# A helical minibinder against an excisionase family protein

An arginine projects from a helix of the target, the excisionase family DNA-binding protein of Candidatus Magnetobacterium casensis, and meets a cluster of acidic side chains on an 80-residue minibinder. Around it lie hydrophobic residues and several aspartates.

Target sequence: MIKKTPPRPNAAVLSPGEACYVLGLSWNTLRPLLISGEIRHKRIGTRYIIPQQAIDDYLQSDVDRARAFAKTIIRGVK

Starting binder: SFLREFSRLMDETRAAANAGDADAAATALERAFDLVERELRENPNPPYRPEEDGNGPSGPIAYKRAIIRQLYDLLAELAQ

The two are predicted to dock like this:
């Protein structure tokens, strides 16, 4: 089980525990996102190395999904 | 500032939606999304203060998640 771990200040790369902490996700939720490539990362042996930019990119894609959802909701405004 | 303009656009979206003006609501909401995308792009590393971390996520990622959370809260409100 991966424990949520506060990252060091200004960390350029995160471990899975650090990524879980900053995203507010469990490992069971984060792991599929890593494996699917939705959150990009590097594997070195058994370790996941997650760049800070990959977290930012994931958050940006979440805004894109919200924008698409917003378009369907606005169609229903009378 | 970002927060002031974001709040104004969110309020404008609510007002237009409550008035049944879908075009005005869509315009204001699109501008709010554009503003958020700009903030995320232009402020990739807002100040992170470990001493302000408290018992939960804080700093640059928590800031960005809070902004995104407000967008989803507005969308949920409009969907009612």
């Amino acid at each position: 089980m991966i424990k949520k771990t506060p990252p060091r200040p200004n960390a350029a790369v995160l471990s899975p525990g650090e990524a879980c902490y900053v995203l507010g996700l469990s490992w069971n939720t984060l792991r599929p996102l890593l494996i699917s490539g939705e959150i990009r990362h590097k594997r070195i042996g058994t370790r996941y190395i997650i760049p800070q930019q990959a977290i930012d990119d994931y958050l940006q894609s979440d805004v894109d999904r919200a924008r698409a959802f917003a378009k369907t909701i606005i169609r229903g405004v009378k | 500032s970002f927060l002031r303009e974001f709040s104004r656009l969110m309020d404008e979206t609510r007002a237009a939606a409550n008035a049944g003006d879908a075009d005005a609501a869509a315009t204001a909401l699109e501008r709010a999304f554009d503003l958020v995308e700009r903030e995320l792009r232009e402020n990739p590393n807002p100040p992170y203060r470990p001493e302000e971390d408290g018992n939960g996520p804080s700093g640059p990622i928590a800031y960005k998640r809070a902004i995104i959370r407000q967008l989803y809260d507005l969308l949920a409100e409009l969907a009612q």

That arginine, target Arg67, forms salt bridges with Glu30, Asp34 and Glu37 on the binder's second helix. The binder's third helix runs along the target from Val22 to Ile73, and a loop links the two helices.

Every structure and outcome here is computed, with the predicted interface as the basis for judgment, and none is measured. Each step adds mutations to the reference, the best design so far. Mutations always refer to the binder.

## 1. p.Asn45Leu and p.Tyr72Arg

By the model's reckoning, this variant is a far stronger binder than the starting design. Loop residue Asn45 only grazes target Gln52, whereas leucine settles against Gln52, Ile55 and Asp56 and hydrogen-bonds to Asp56 through its backbone. On the third helix, Tyr72 hydrogen-bonds to target Asp62; arginine makes a salt bridge there and keeps the contact with Ala66, although it approaches the target's like-charged Arg65.

Better loop packing and the new charge pair may both contribute. The two mutations enter the reference.

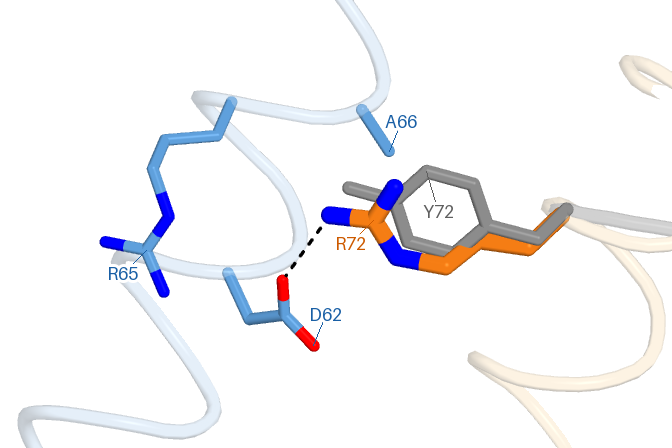
The p.Tyr72Arg site, with the old side chain in gray, the new one in orange, and target Asp62, Arg65 and Ala66 in blue. In every panel, a dashed line is a polar contact in that particular model; only those that persist from model to model count as bonds in the text.

## 2. p.Lys64His

For this variant, the interface is predicted to bind far worse. Lys64, on the third helix, pairs with target Asp56 and lies against Leu59. Histidine is shorter and mostly uncharged, so it probably cannot do both jobs. The model finds no reliable placement for the binder, and lysine stays.

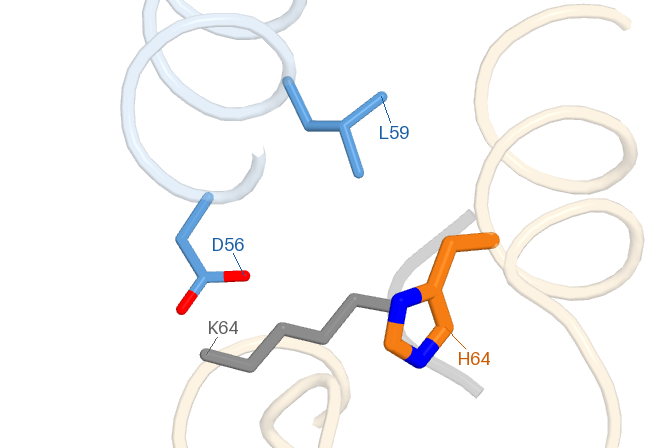
The p.Lys64His site with target Asp56 and Leu59.

## 3. p.Phe33His, p.Arg41Asn and p.Arg72Tyr

The computed effect on binding is strongly unfavorable. Phe33, on the second helix, covers target Val63, Ala66, Arg67 and Ala70, a largely nonpolar patch that should suit histidine less well. Tyrosine at 72 cannot form the salt bridge with target Asp62, while Arg41 has only a marginal contact with Gln60 to lose. With the pose uncertain, the causes cannot be separated, and the reference stands.

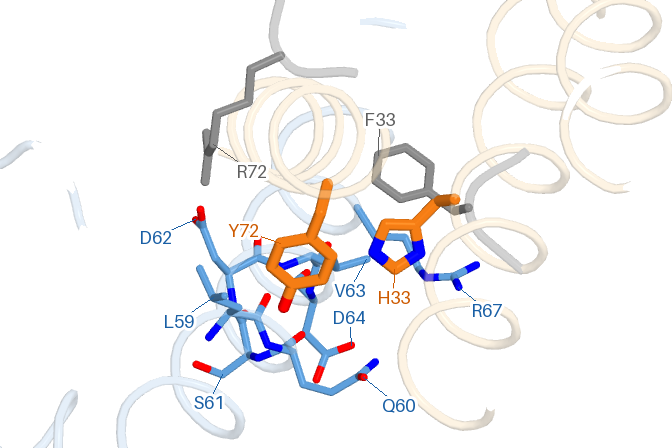
The p.Phe33His and p.Arg72Tyr variant laid onto the reference pose, with target residues including Asp62, Val63 and Arg67.

## 4. p.Thr13Val, p.Leu45Asn and p.Arg72Tyr

The model rates this variant a much weaker binder than the reference. It reverses both mutations of step 1 and alters a first-helix residue with no steady target contact. No dependable pose emerges. Losing the leucine's packing and the arginine's charge is the likely explanation, though Val13 is not tested alone. All three mutations are dropped.

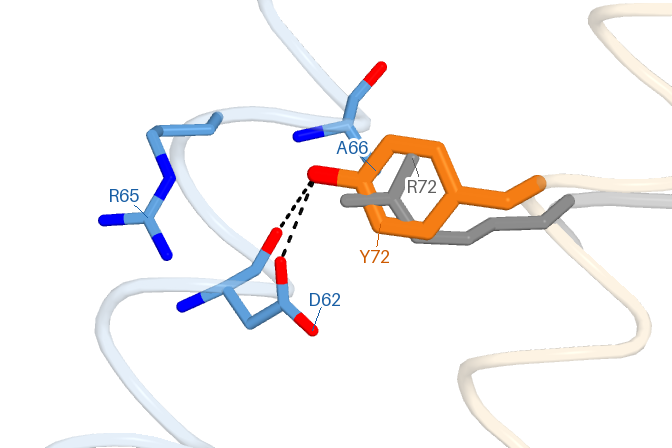
The p.Arg72Tyr site with target Asp62, Arg65 and Ala66.

## 5. p.Glu37Met, p.Leu45Tyr and p.Arg65Tyr

With these mutations, the interface is expected to bind far worse. Met37 touches target Val63 but gives up the salt bridge with Arg67. Tyr45 merely brushes target Asn10 and Gln52, and neighboring loop contacts also disappear. Binder Tyr65 rests against target Leu25 and Leu59 but loses the arginine's hydrogen bond to the Leu23 backbone. The new nonpolar contacts apparently fail to repay these losses, and the reference is kept.

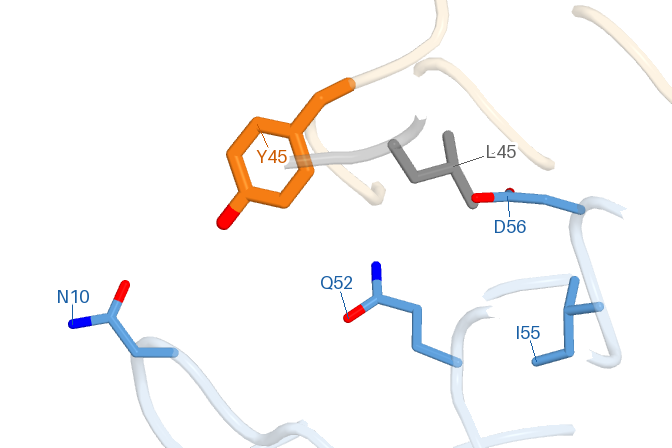
The p.Leu45Tyr site with target Asn10, Gln52, Ile55 and Asp56.

## 6. p.Ile68Lys, p.Leu75Met and p.Ala79Lys

This combination is predicted to be highly unfavorable for binding. All three positions line the third helix: Ile68 meets target Leu59 and Val63, Leu75 meets Ala66, Phe69 and Ala70, and Ala79 meets Ile73. Two charges on this hydrophobic stripe would be costly to bury, which may explain why the model cannot settle on a pose. None of the mutations is retained.

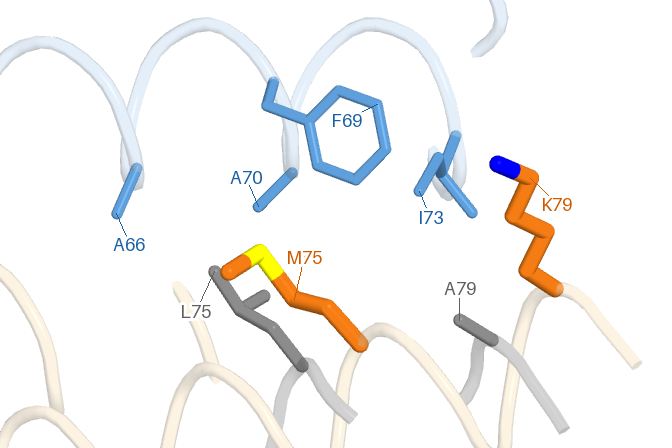
The p.Leu75Met and p.Ala79Lys sites with target Ala66, Phe69, Ala70 and Ile73.

## 7. p.Glu37Lys, p.Pro44Glu and p.Ile61Val

By the model's reckoning, this variant binds about as well as the reference. Glu37 is attracted to target Arg67 but sits near the like-charged Asp64. Lysine switches partners, pairing with Asp64, hydrogen-bonding to Gln60 and touching Val63, so this spot seems to accommodate either charge. Loop position 44 still only skims target Asp56, and Val61 keeps the contact with Val22 while adding Leu23. The reference is unchanged.

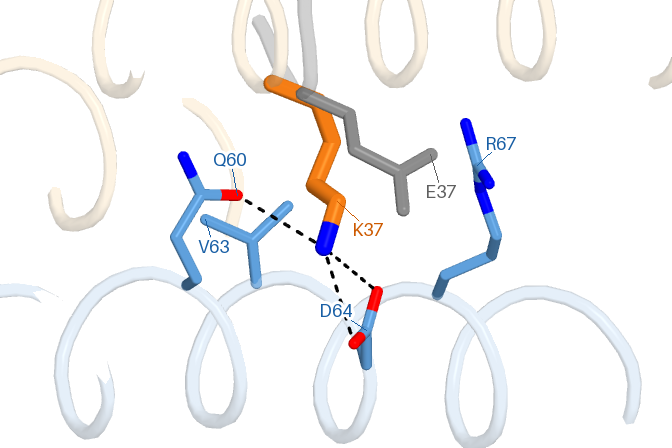
The p.Glu37Lys site with target Gln60, Val63, Asp64 and Arg67.

## 8. p.Leu40Lys and p.Leu45Met

For this pair, the modelled interface binds much worse. Leu40, on the second helix, lies at the edge of target Leu59, Gln60 and Val63, where a charge may be unwelcome. Methionine at 45 is hydrophobic but more flexible than leucine, and may fit less snugly against target Ile55 and Asp56. The pose is too uncertain to confirm either idea, and both leucines stay.

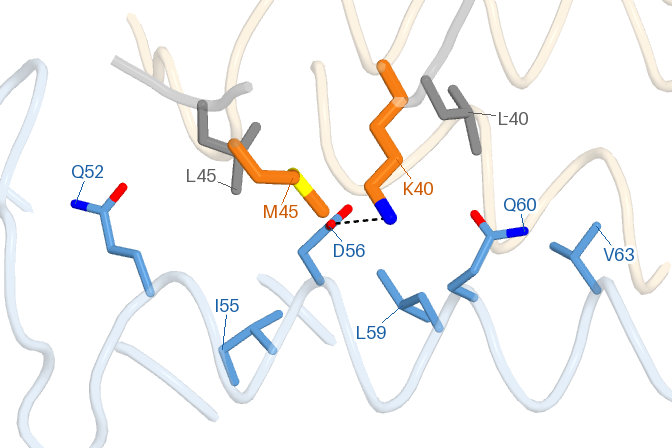
The p.Leu45Met and p.Leu40Lys sites with target Gln52, Ile55, Asp56, Leu59, Gln60 and Val63.

## 9. p.Phe33Leu and p.Tyr48Pro

The predicted effect is again sharply unfavorable. Leucine offers less surface than Phe33 to the target patch between Val63 and Ala70. In the loop, Tyr48 touches target Pro7 and makes backbone hydrogen bonds with Asn10 and Gln52; proline lacks an amide hydrogen and restricts the chain. Either change could account for the absence of a convincing pose, and neither is kept.

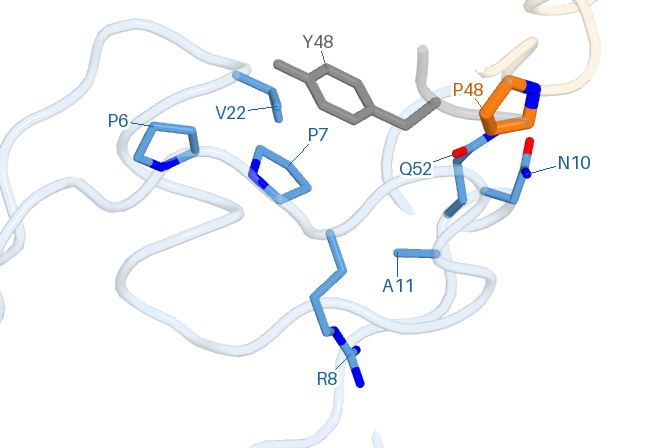
The p.Tyr48Pro site, with the variant laid onto the reference pose, near target residues including Pro7, Asn10 and Gln52.

## 10. p.Phe33Gly, p.Asp34Val and p.Leu40Ile

The model judges this variant a far weaker binder. Glycine removes the aromatic ring and tends to destabilize helices, while Val34 cannot pair with target Arg67. Isoleucine at 40 is a milder change at a glancing contact. The binder has no trustworthy placement, plausibly because the second helix loses both packing and charge, and the reference holds.

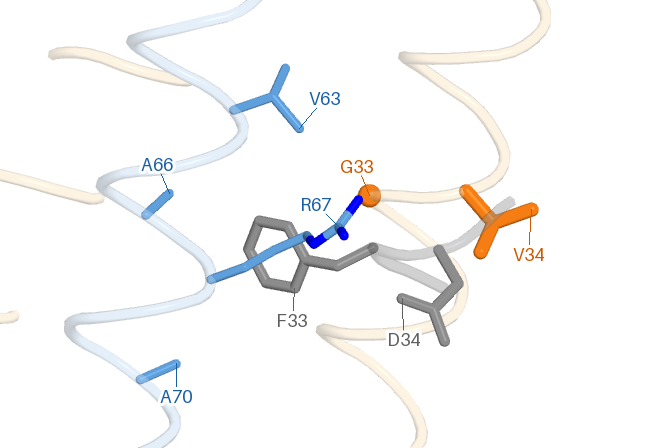
The p.Phe33Gly and p.Asp34Val sites with target Val63, Ala66, Arg67 and Ala70.

## 11. p.Glu30Thr

For this variant, the interface is predicted to bind better. Glu30 is one of three acids around target Arg67. Threonine instead lies against target Lys78 and hydrogen-bonds to its backbone. Nearby, binder Ala26 gains contacts with target Gly76 and Val77, while binder Ala22 loses Val77. Engaging the target's tail appears to be worth more than a third salt bridge to one arginine. Thr30 joins the reference.

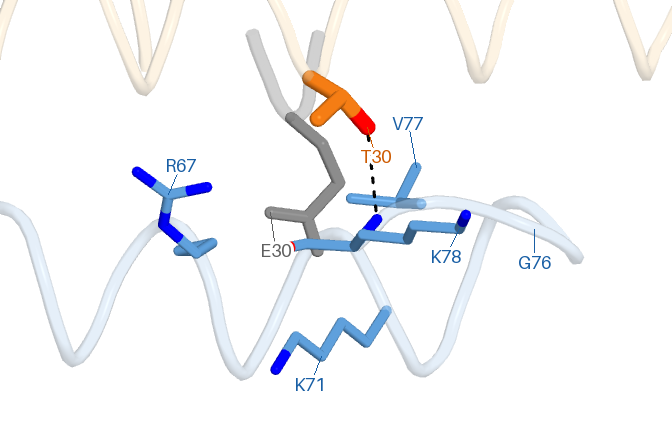
The p.Glu30Thr site with target Arg67, Lys71, Gly76, Val77 and Lys78.

## 12. p.Ala22Met, p.Arg41Asp and p.Leu75Phe

These mutations have a strongly unfavorable computed effect on binding. Leu75 fits against target Ala66, Phe69, Ala70 and Ile73, where a rigid ring may be too bulky. Binder Ala22 and Arg41 make only faint contacts, the first with target Ile74 and Arg75 and the second with Gln60. No firm pose is available to single out a cause, and the variant is set aside.

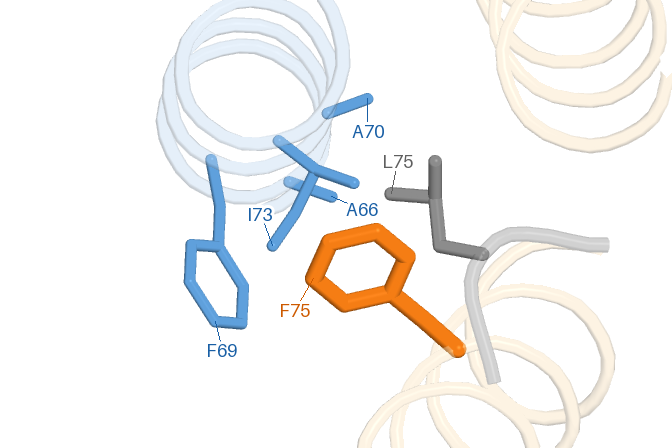
The p.Leu75Phe site with target Ala66, Phe69, Ala70 and Ile73.

## 13. p.Met10Lys, p.Asp23Glu and p.Leu78Gln

By the model's reckoning, this variant is a stronger binder than the reference. Binder positions 10 and 23 have no steady target contact before or after. Near the end of the third helix, Leu78 grazes target Ile73 and Ile74, and glutamine grazes only Ile74. Binder Tyr48 gains a backbone hydrogen bond to target Gln52, but some packing is lost elsewhere. The contacts do not explain the gain, and all three mutations are carried forward.

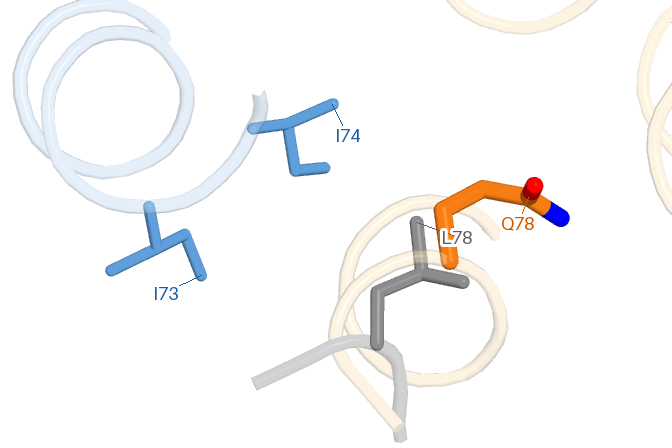
The p.Leu78Gln site with target Ile73 and Ile74.

## 14. p.Leu45Glu and p.Arg65Glu

With this pair, the interface is expected to bind far worse. Glutamate at 45 would bring a negative charge beside target Asp56, where leucine makes close contact. At binder position 65, it cannot replace arginine as a hydrogen-bond donor to the target's Leu23 backbone. Both mismatches may contribute to the lack of a credible pose, and the reference remains.

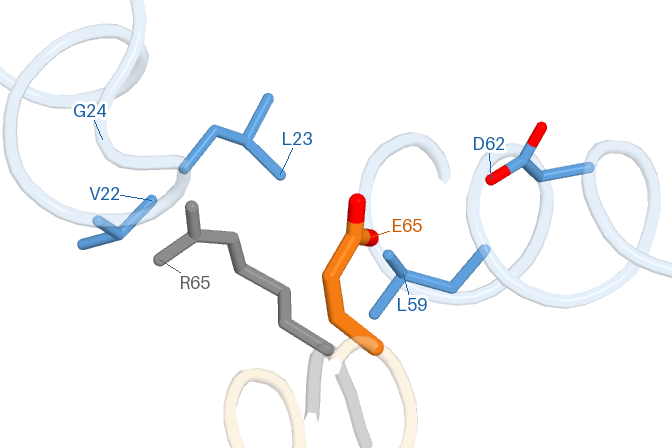
The p.Arg65Glu site, with the variant laid onto the reference pose, near target Val22, Leu23, Gly24, Leu59 and Asp62.

## 15. p.Thr27Arg

The predicted effect on binding is essentially neutral. Neither side chain at this second-helix position makes steady contact with the target, so the added charge has no evident partner. A contact between binder Glu37 and target Val63 lapses with little apparent consequence. Thr27 stays.

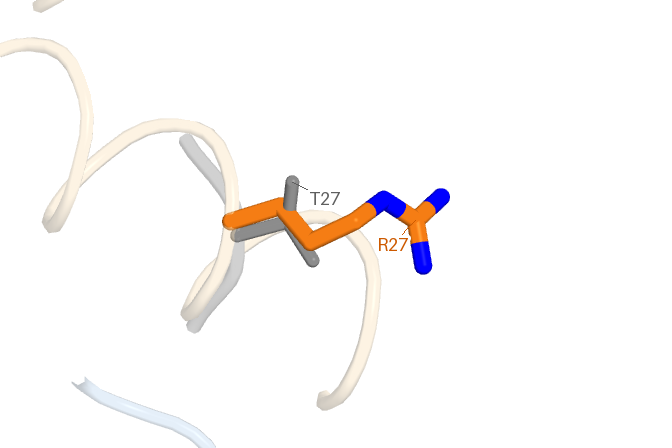
The p.Thr27Arg site, with no target residue close enough to be drawn.

## 16. p.Pro47Val

The model makes this variant a stronger binder than the reference. Loop residue Pro47 touches target Asn10, whereas valine has no lasting contact. Its neighbors Pro46 and Tyr48 also give up interactions with target Pro7, Asn10 and Gln52. In exchange, binder Pro57 meets target Pro7 and Gln52, and Ile61 meets Ile55. Removing the proline may let the loop rearrange so that the start of the third helix seats more closely. Val47 enters the reference.

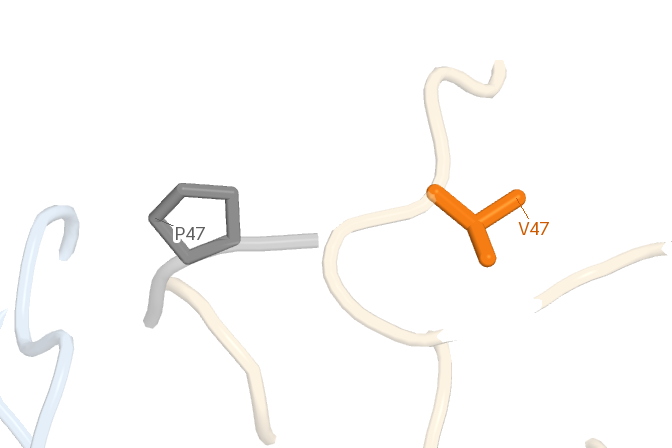
The p.Pro47Val site, with the previous binder laid onto the new pose and no target residue close enough to be drawn.

## 17. p.Leu71Glu

For this variant, the modelled interface binds much worse. Leu71, on the third helix, has only a slight contact with target Val63, too little to explain why the pose becomes unreliable. A carboxylate here may disturb the binder's own packing or sit poorly beside the hydrophobic interface. Leucine is retained.

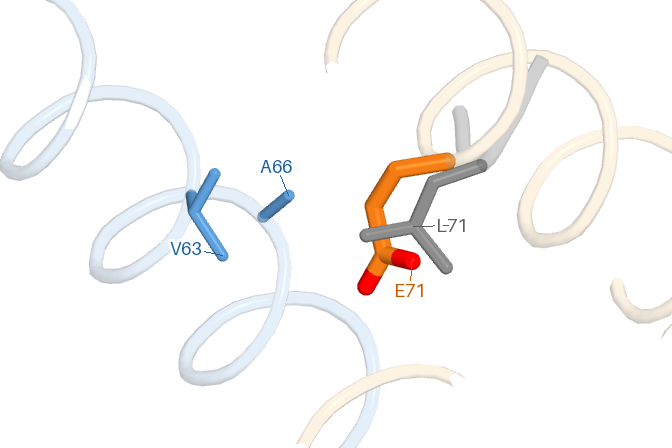
The p.Leu71Glu variant laid onto the reference pose, with target Val63 and Ala66.

## The final design

The best design overall is that of step 16, carrying p.Met10Lys, p.Asp23Glu, p.Glu30Thr, p.Asn45Leu, p.Pro47Val, p.Tyr72Arg and p.Leu78Gln. It is predicted to bind far better than the starting design, and its interface is modelled with confidence.

Final binder: SFLREFSRLKDETRAAANAGDAEAAATALTRAFDLVERELRENPLPVYRPEEDGNGPSGPIAYKRAIIRQLRDLLAEQAQ

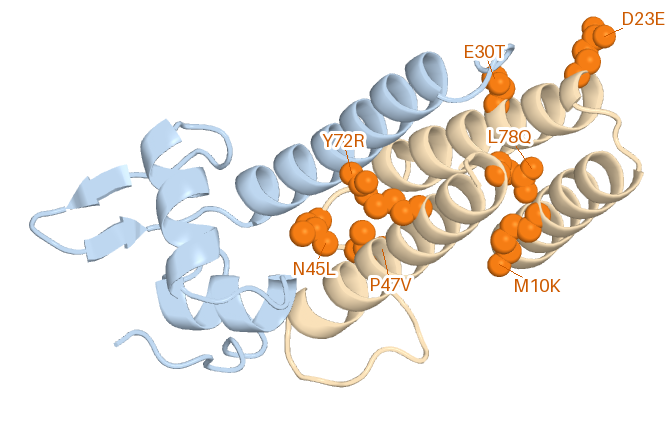
The whole final complex, with the target in pale blue, the binder in pale orange, and side chains that differ from the start as orange spheres.

## What this target asks of a binder

The predictions favor a hydrophobic center, with binder Phe33, Ile68, Leu75 and Ala79 covering the target surface from Leu59 to Ile73. Leu45 against target Gln52 and Asp56, and Ile61 against Val22 and Ile55, extend that cover.

Around it, they favor matched polar partners: binder Lys64 for target Asp56, Arg72 for Asp62, Asp34 for Arg67, and Arg65 for the backbone of Val22 and Leu23. Binder position 37 appears to accept either charge. Threonine is preferred to glutamate at 30, where it engages the target's tail, and valine to proline at 47, apparently through the shape of the loop.

The clearest changes to avoid are histidine at binder position 64 and glutamate at 71, each tested alone. On the looser evidence of combined mutations, the predictions also disfavor replacing Phe33, Leu45 or Arg65, adding bulk at 75, and putting charge on the hydrophobic face of the third helix.